# Side-chain mutations in a minibinder against a Kineococcus oxidoreductase

Target, a PPOX class F420-dependent oxidoreductase from Kineococcus: MSAPSGARPPAAFTALGAERFVSLTTFRRDGGAVATPVWIARLGEDLVVTTPAGSGKLKRLRHDTRVLLSPCGRFGEVTPGAPVVEAVAEVLGHDRDHPEEAAAVRSKYGLEHRIVVPVEALVRRRRRESTERIVLRLRPRPLSG

Starting minibinder, 63 residues: GMSEKERFELIFYSIAAIILVAHPELFKTPEGRKLKVMVYRFHDIEFDEDEPDADLPREAFGN

Predicted starting complex, target first:
Amino acid sequence: MSAPSGARPPAAFTALGAERFVSLTTFRRDGGAVATPVWIARLGEDLVVTTPAGSGKLKRLRHDTRVLLSPCGRFGEVTPGAPVVEAVAEVLGHDRDHPEEAAAVRSKYGLEHRIVVPVEALVRRRRRESTERIVLRLRPRPLSG
Amino acid sequence: GMSEKERFELIFYSIAAIILVAHPELFKTPEGRKLKVMVYRFHDIEFDEDEPDADLPREAFGN
């Protein structure tokens, strides 16, 4: 039952890798949900996300690795009735130490990645936040049934 | 490829972010605050919608 990803991921999970934007929900200790749109890419049977090291989602993932995923628009708009996929997020570390995962996102988003990431870093530097980027690996939630 | 709409949004919100960094005072009107919210969302920057200048928690990353 806890077999690794060699099992077939649900089609709804895999399909998220083709979405331009996905709403990633993480949870506070008090159970409050925070949803943010993310870039997402498929890498094998996993999905990968990169996010700045100063992102609140990393703090939340330290105590609750559950996430919810839904297709969304660029600004996080989720159409009523959109699928909600349950997954588990693993924080892998800095993108420089995970080149395949980082490249999957960079390759999918191309020029947009080359412009958005430095501009985001500029904003975060003004806000005195870290500009390092961290890789998240997402896998379907393994239980239930 | 990006669609034409996606290219427009990329250019617009990148310029808006640069202006926000250089001239944050321009974003203090009600219309400017709405644009600031959209800039933050475009760039995956979390913030308290009721207090956009209070922004994301500043806790150390190990917290």

The site comprised a target helix running from Glu112 to Arg127, a loop bearing Arg74 and Phe75, a strand around Thr36 and a basic patch around Lys57. All structures and outcomes here were computed, with no affinity measurement behind them. Each variant was built on and compared with the baseline, meaning the best design so far.

## Helix 3 and the following loop

Tyr40Trp + Asp44Glu was inferior to the starting design by the score. Binder Tyr40 had hydrogen-bonded to and rested against target Arg127, whereas tryptophan lay against target Thr36. Glutamate at loop position 44 kept the salt bridge to target Lys57. The binder shifted and lost contacts with target Arg20, Glu112 and Leu122, but neither mutation could be blamed alone.

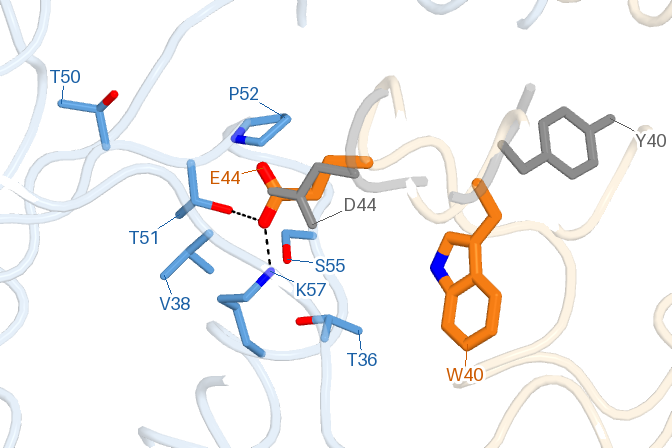
Tyr40Trp + Asp44Glu, with old side chains in gray, new ones in orange, and target residues including Thr36, Thr51 and Lys57 in blue. Here and below, any dashes link polar atoms that lie close in one sampled model; only those that persist from model to model count as bonds in the text.

His43Phe was superior by the score and became the baseline. In helix 3, histidine had touched target Val119 and Glu120; phenylalanine kept both and reached target Val116 as the binder shifted. A nonpolar ring probably suited the two valines better than the polar imidazole.

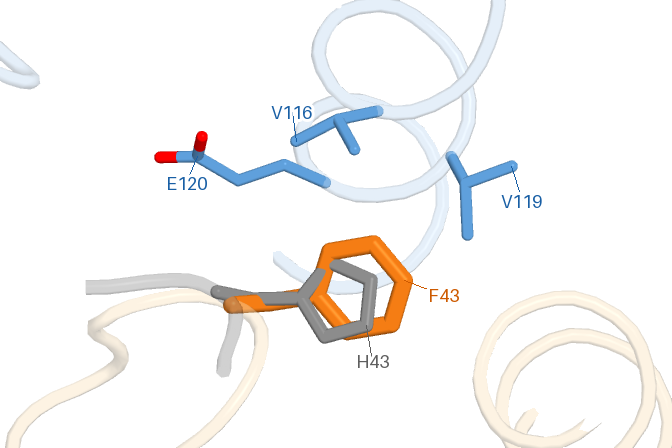
His43Phe beside target Val116, Val119 and Glu120.

Arg41His proved inferior and was discarded. Both side chains at this helix 3 position lay against target Phe75, but only arginine hydrogen-bonded to its backbone. Histidine was probably too short to supply that bond.

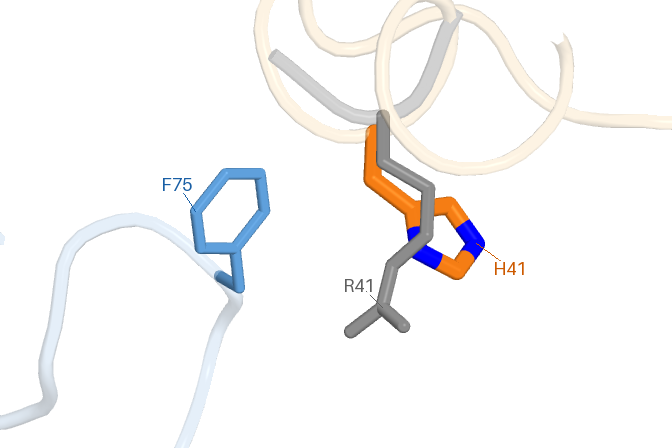
Arg41His beside target Phe75.

Glu46Asp + Pro57Tyr gave a superior score, and both mutations were carried forward. Loop residue 46 exchanged a salt bridge to target Arg60 for a hydrogen bond to the backbone of target Gly56. Residue 57, in helix 4, only grazed the target before and after. Elsewhere, binder Arg41 gained contacts with target Ala35 and Pro37, and binder Glu51 paired with target Arg127. This variant did not separate the two mutations' contributions.

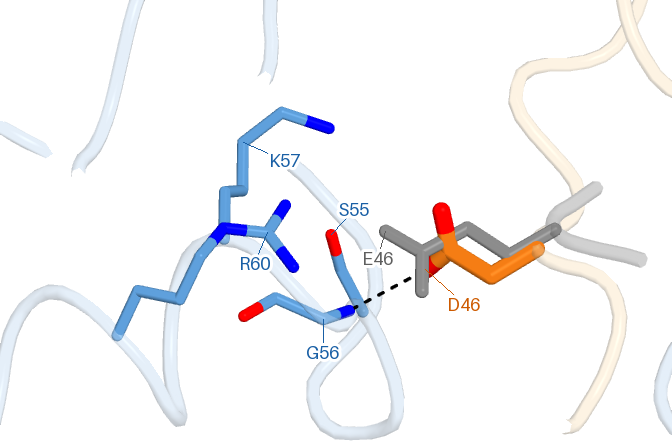
Glu46Asp near target Gly56, Lys57 and Arg60.

## Helix 1 and the interface margins

Glu9Asp + Val21Glu, both in helix 1, was far inferior by the score. The shorter acid at position 9 lost its salt bridge to target Arg74. Glutamate at 21 formed a salt bridge with target Arg126 but gave up a backbone hydrogen bond to it, along with packing against target Leu122. Either the lost ion pair or a charge beside nonpolar residues may have been responsible.

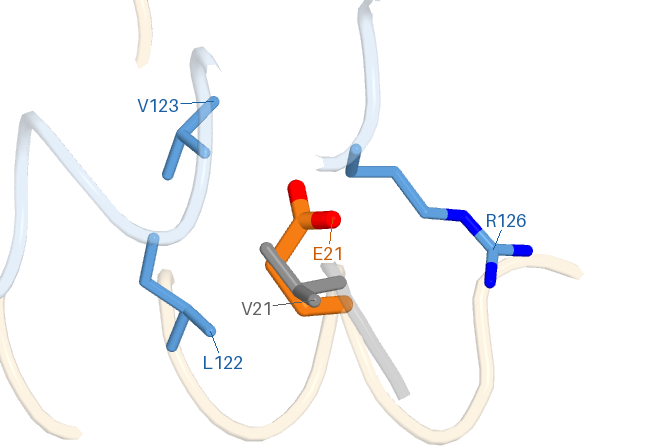
Val21Glu beside target Leu122, Val123 and Arg126.

The reversion Asp46Glu left the score essentially unchanged, so aspartate stayed. The salt bridge to target Arg60 returned in place of the bond to target Gly56, while the backbone bond to target Arg127 persisted. The two acids appeared interchangeable, pointing to position 57 as the source of the earlier gain.

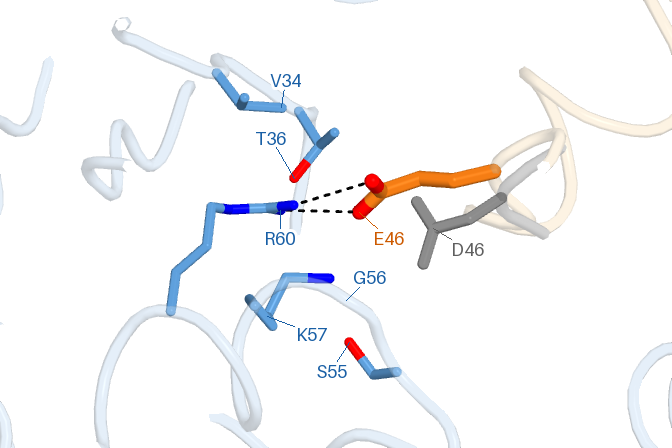
Asp46Glu near target Gly56, Lys57 and Arg60.

With Tyr13Val + Phe61Met, the design was far inferior. Valine in helix 1 still touched target Phe75, while methionine in helix 4 settled against target Ala35 and Thr36, replacing a ring that had only brushed Phe75. Binder Arg41 lost its contacts with target Ala35 and Pro37. Removal of aromatic surface at 13 and disturbance of Arg41 were both plausible causes.

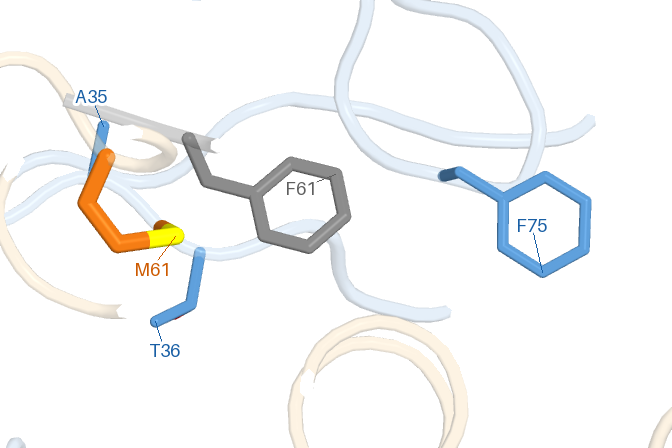
Phe61Met with target Ala35, Thr36 and Phe75.

Met38Trp scored level with the baseline and was not adopted. Either residue packed from helix 3 against target Phe75, although binder Ile45 lost contact with target Arg124 in the variant. The larger ring offered no evident advantage.

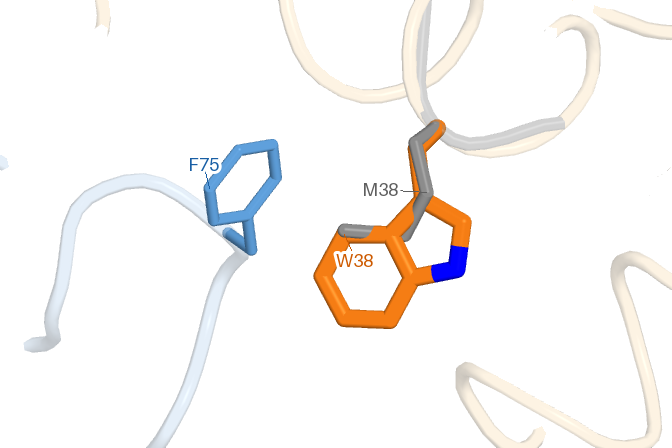
Met38Trp beside target Phe75.

Tyr57Ala made no appreciable difference to the score, and tyrosine was retained. Its glancing contact with target Thr36 disappeared. Because the ring was dispensable, the earlier gain may have come from removing proline, which constrains the backbone, from helix 4.

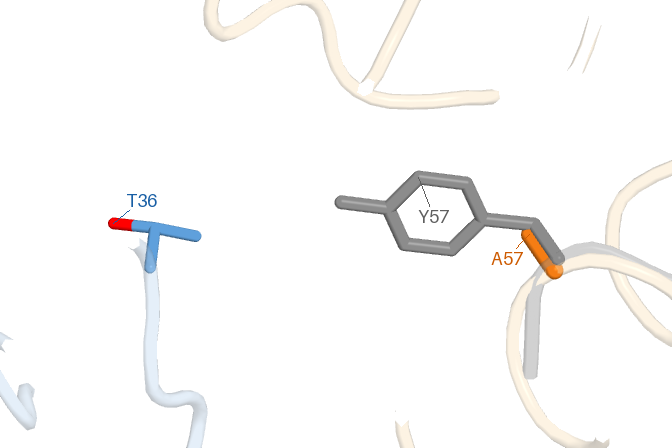
Tyr57Ala near target Thr36.

Phe47Leu was comparable to the baseline and was not kept. Both loop residues merely skimmed target Arg127. Binder Tyr40 lost its hydrogen bond to that arginine, suggesting that this bond alone mattered little.

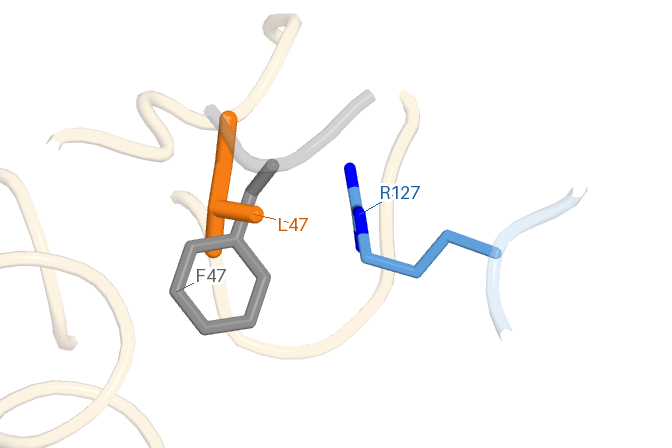
Phe47Leu near target Arg127.

## The acidic loop and the target helix

Glu6Asn + Asp44Leu was far inferior by the score. In helix 1, residue 6 traded its salt bridge to target Arg20 for a hydrogen bond. Residue 44 lost its salt bridge to target Lys57 and its backbone bond to target Arg124, with leucine lying instead against target Pro37, Val38 and Trp39. Binder Ile45 also left target Arg124 and Arg127. New salt bridges formed elsewhere but apparently did not compensate; the cost of each mutation remained unresolved.

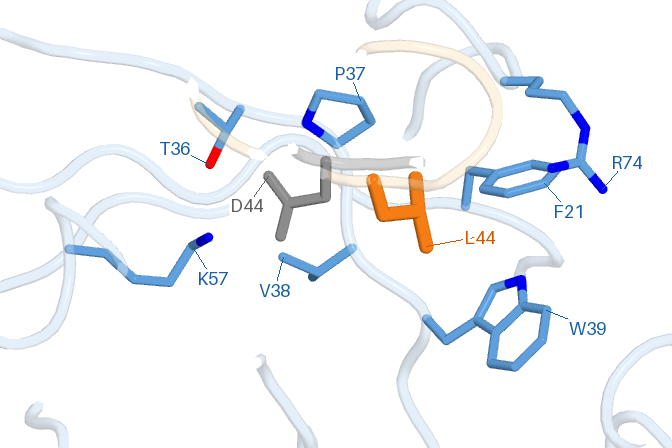
Asp44Leu among target Pro37, Val38, Trp39 and Lys57.

Val21Ile + Asp46Val yielded an inferior design. Isoleucine preserved the packing against target Leu122, Val123 and Arg126 but lost the backbone hydrogen bond to the last. Valine at 46 could not reproduce the side-chain bond to target Gly56. Either missing polar contact could have accounted for the decline.

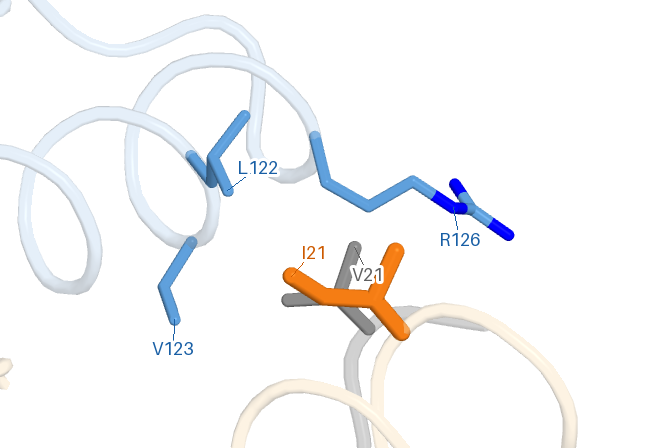
Val21Ile beside target Leu122, Val123 and Arg126.

Ala17Val, in helix 1, was far inferior to the baseline. Alanine had made only marginal contact with target Val119 and Val123. Valine pressed against Val123, while binder Val21, Tyr40 and Ile45 lost packing with target Leu122, Arg127 and Arg124, respectively. The branched side chain probably acted as a wedge, gaining a local contact at the expense of those around it.

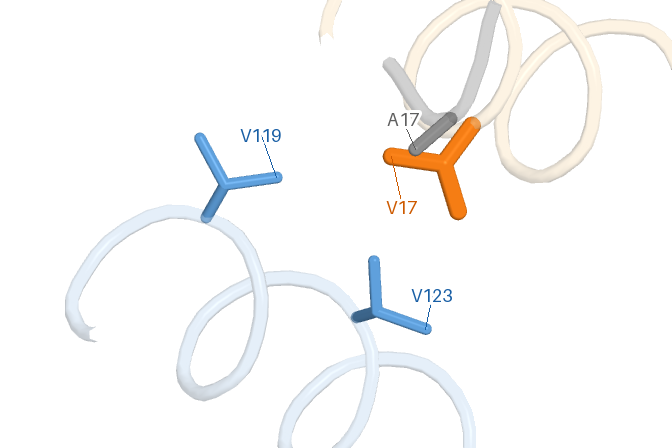
Ala17Val facing target Val119 and Val123.

## The chain ends and helix 3

Met38Lys + Asn63Gln scored about the same as the baseline, which was retained. Lysine still lay against target Phe75, presumably through its aliphatic stem, and binder Phe61 gained packing there. At the C terminus, glutamine lost asparagine's packing against target Val34 and its hydrogen bond to the backbone of target Ala35, without evident net cost.

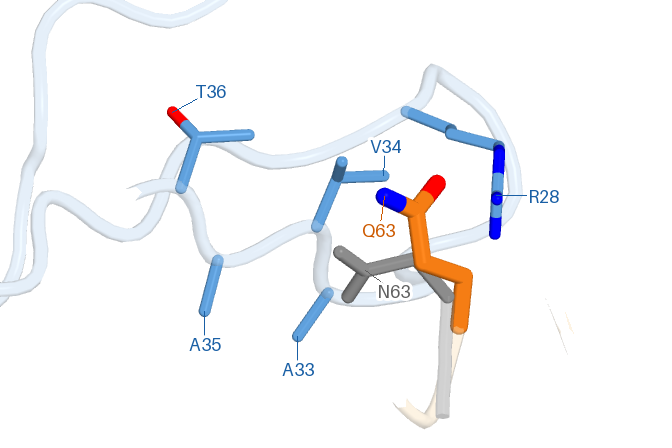
Asn63Gln near target Arg28, Val34 and Ala35.

Met2Asn + Phe43Asn was inferior by the score. Near the N terminus, residue 2 lost contact with target Glu112. Asparagine at 43 hydrogen-bonded to the backbone of target Glu120 but no longer covered target Val116 and Val119, and binder Ile45 and Asp46 also lost contacts. This fitted a preference for nonpolar surface at 43, although Met2Asn may have contributed.

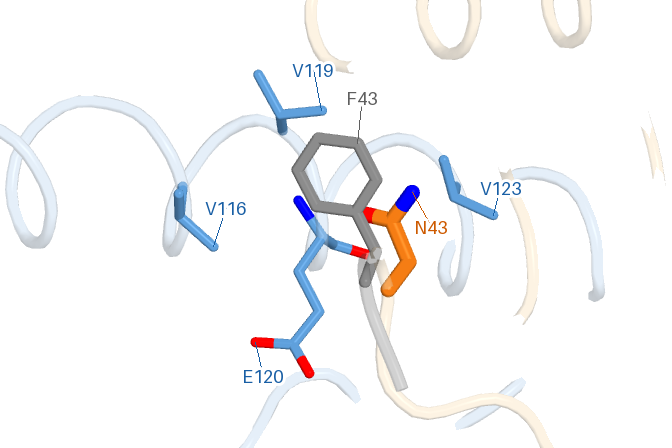
Phe43Asn beside target Val116, Val119 and Glu120.

Glu51Asp + Asn63Gln was on a par with the baseline and was not carried forward. The shortened loop residue 51 lost its salt bridge to target Arg127, but binder Asp48 formed one instead, which may have compensated. Glutamine at 63 kept the backbone contact with target Ala35 while losing target Val34.

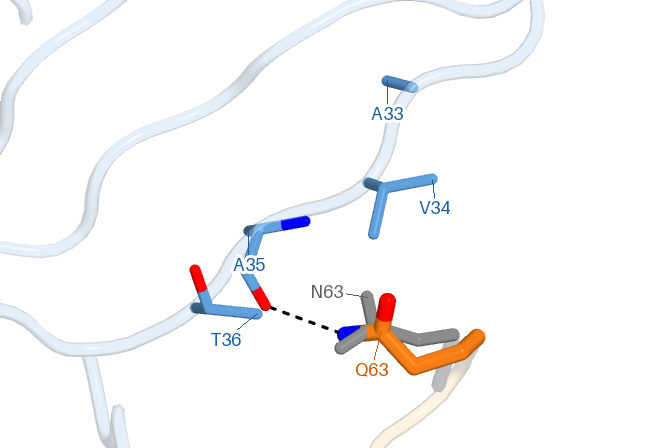
Asn63Gln beside target Val34, Ala35 and Thr36.

Phe43Trp produced a far inferior score. Tryptophan retained the contacts with target Val116, Val119 and Glu120 and added a backbone hydrogen bond to target Arg124. Despite other small gains, binder Val21, Ile45 and Glu51 lost their contacts with target Leu122, Arg124 and Arg127, respectively. The indole was probably too bulky to leave the surrounding interface undisturbed.

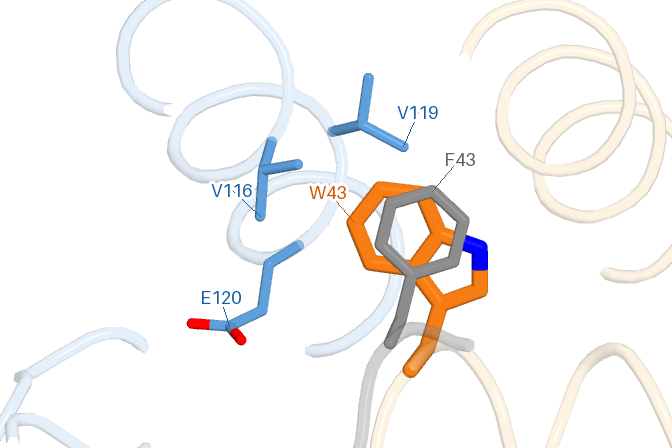
Phe43Trp beside target Val116, Val119 and Glu120.

## The interface as a whole

The best design carried His43Phe + Glu46Asp + Pro57Tyr. It was far superior to the starting design by the score, and its interface was predicted with confidence.

Final sequence: GMSEKERFELIFYSIAAIILVAHPELFKTPEGRKLKVMVYRFFDIDFDEDEPDADLYREAFGN

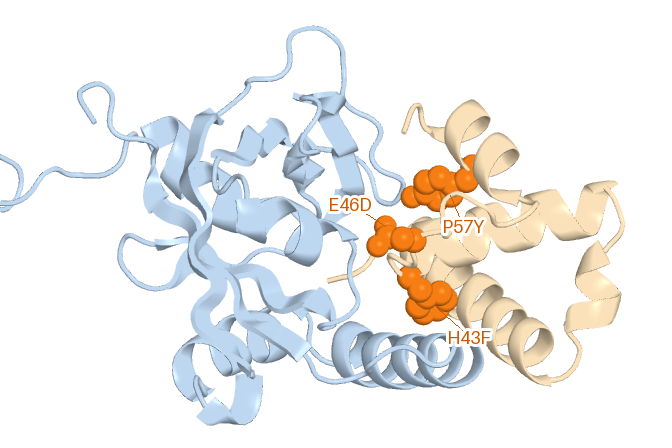
The final complex, with the target in pale blue, the binder in pale orange and the side chains that differ from the start as orange spheres.

The predictions favored closely fitted nonpolar packing along the target helix, supplied by binder Val21, Phe43 and Ile45. Phenylalanine was preferred at 43 over histidine or the bulkier tryptophan, and alanine over valine at 17. Arginine was favored at 41, where it reached the backbone of target Phe75. Paired mutations gave less direct support for keeping tyrosines at binder positions 13 and 40, valine at 21, and acids at 6, 9, 44 and 46 near the target's basic residues, with either acid serving at 46.

Binder positions 38, 47, 51 and 63 tolerated the replacements tried, and 57 accepted tyrosine or alanine, with proline apparently less suitable. The predictions argued mainly against extra bulk facing the target helix and, more tentatively, against replacing the loop acids at 44 and 46 with nonpolar residues.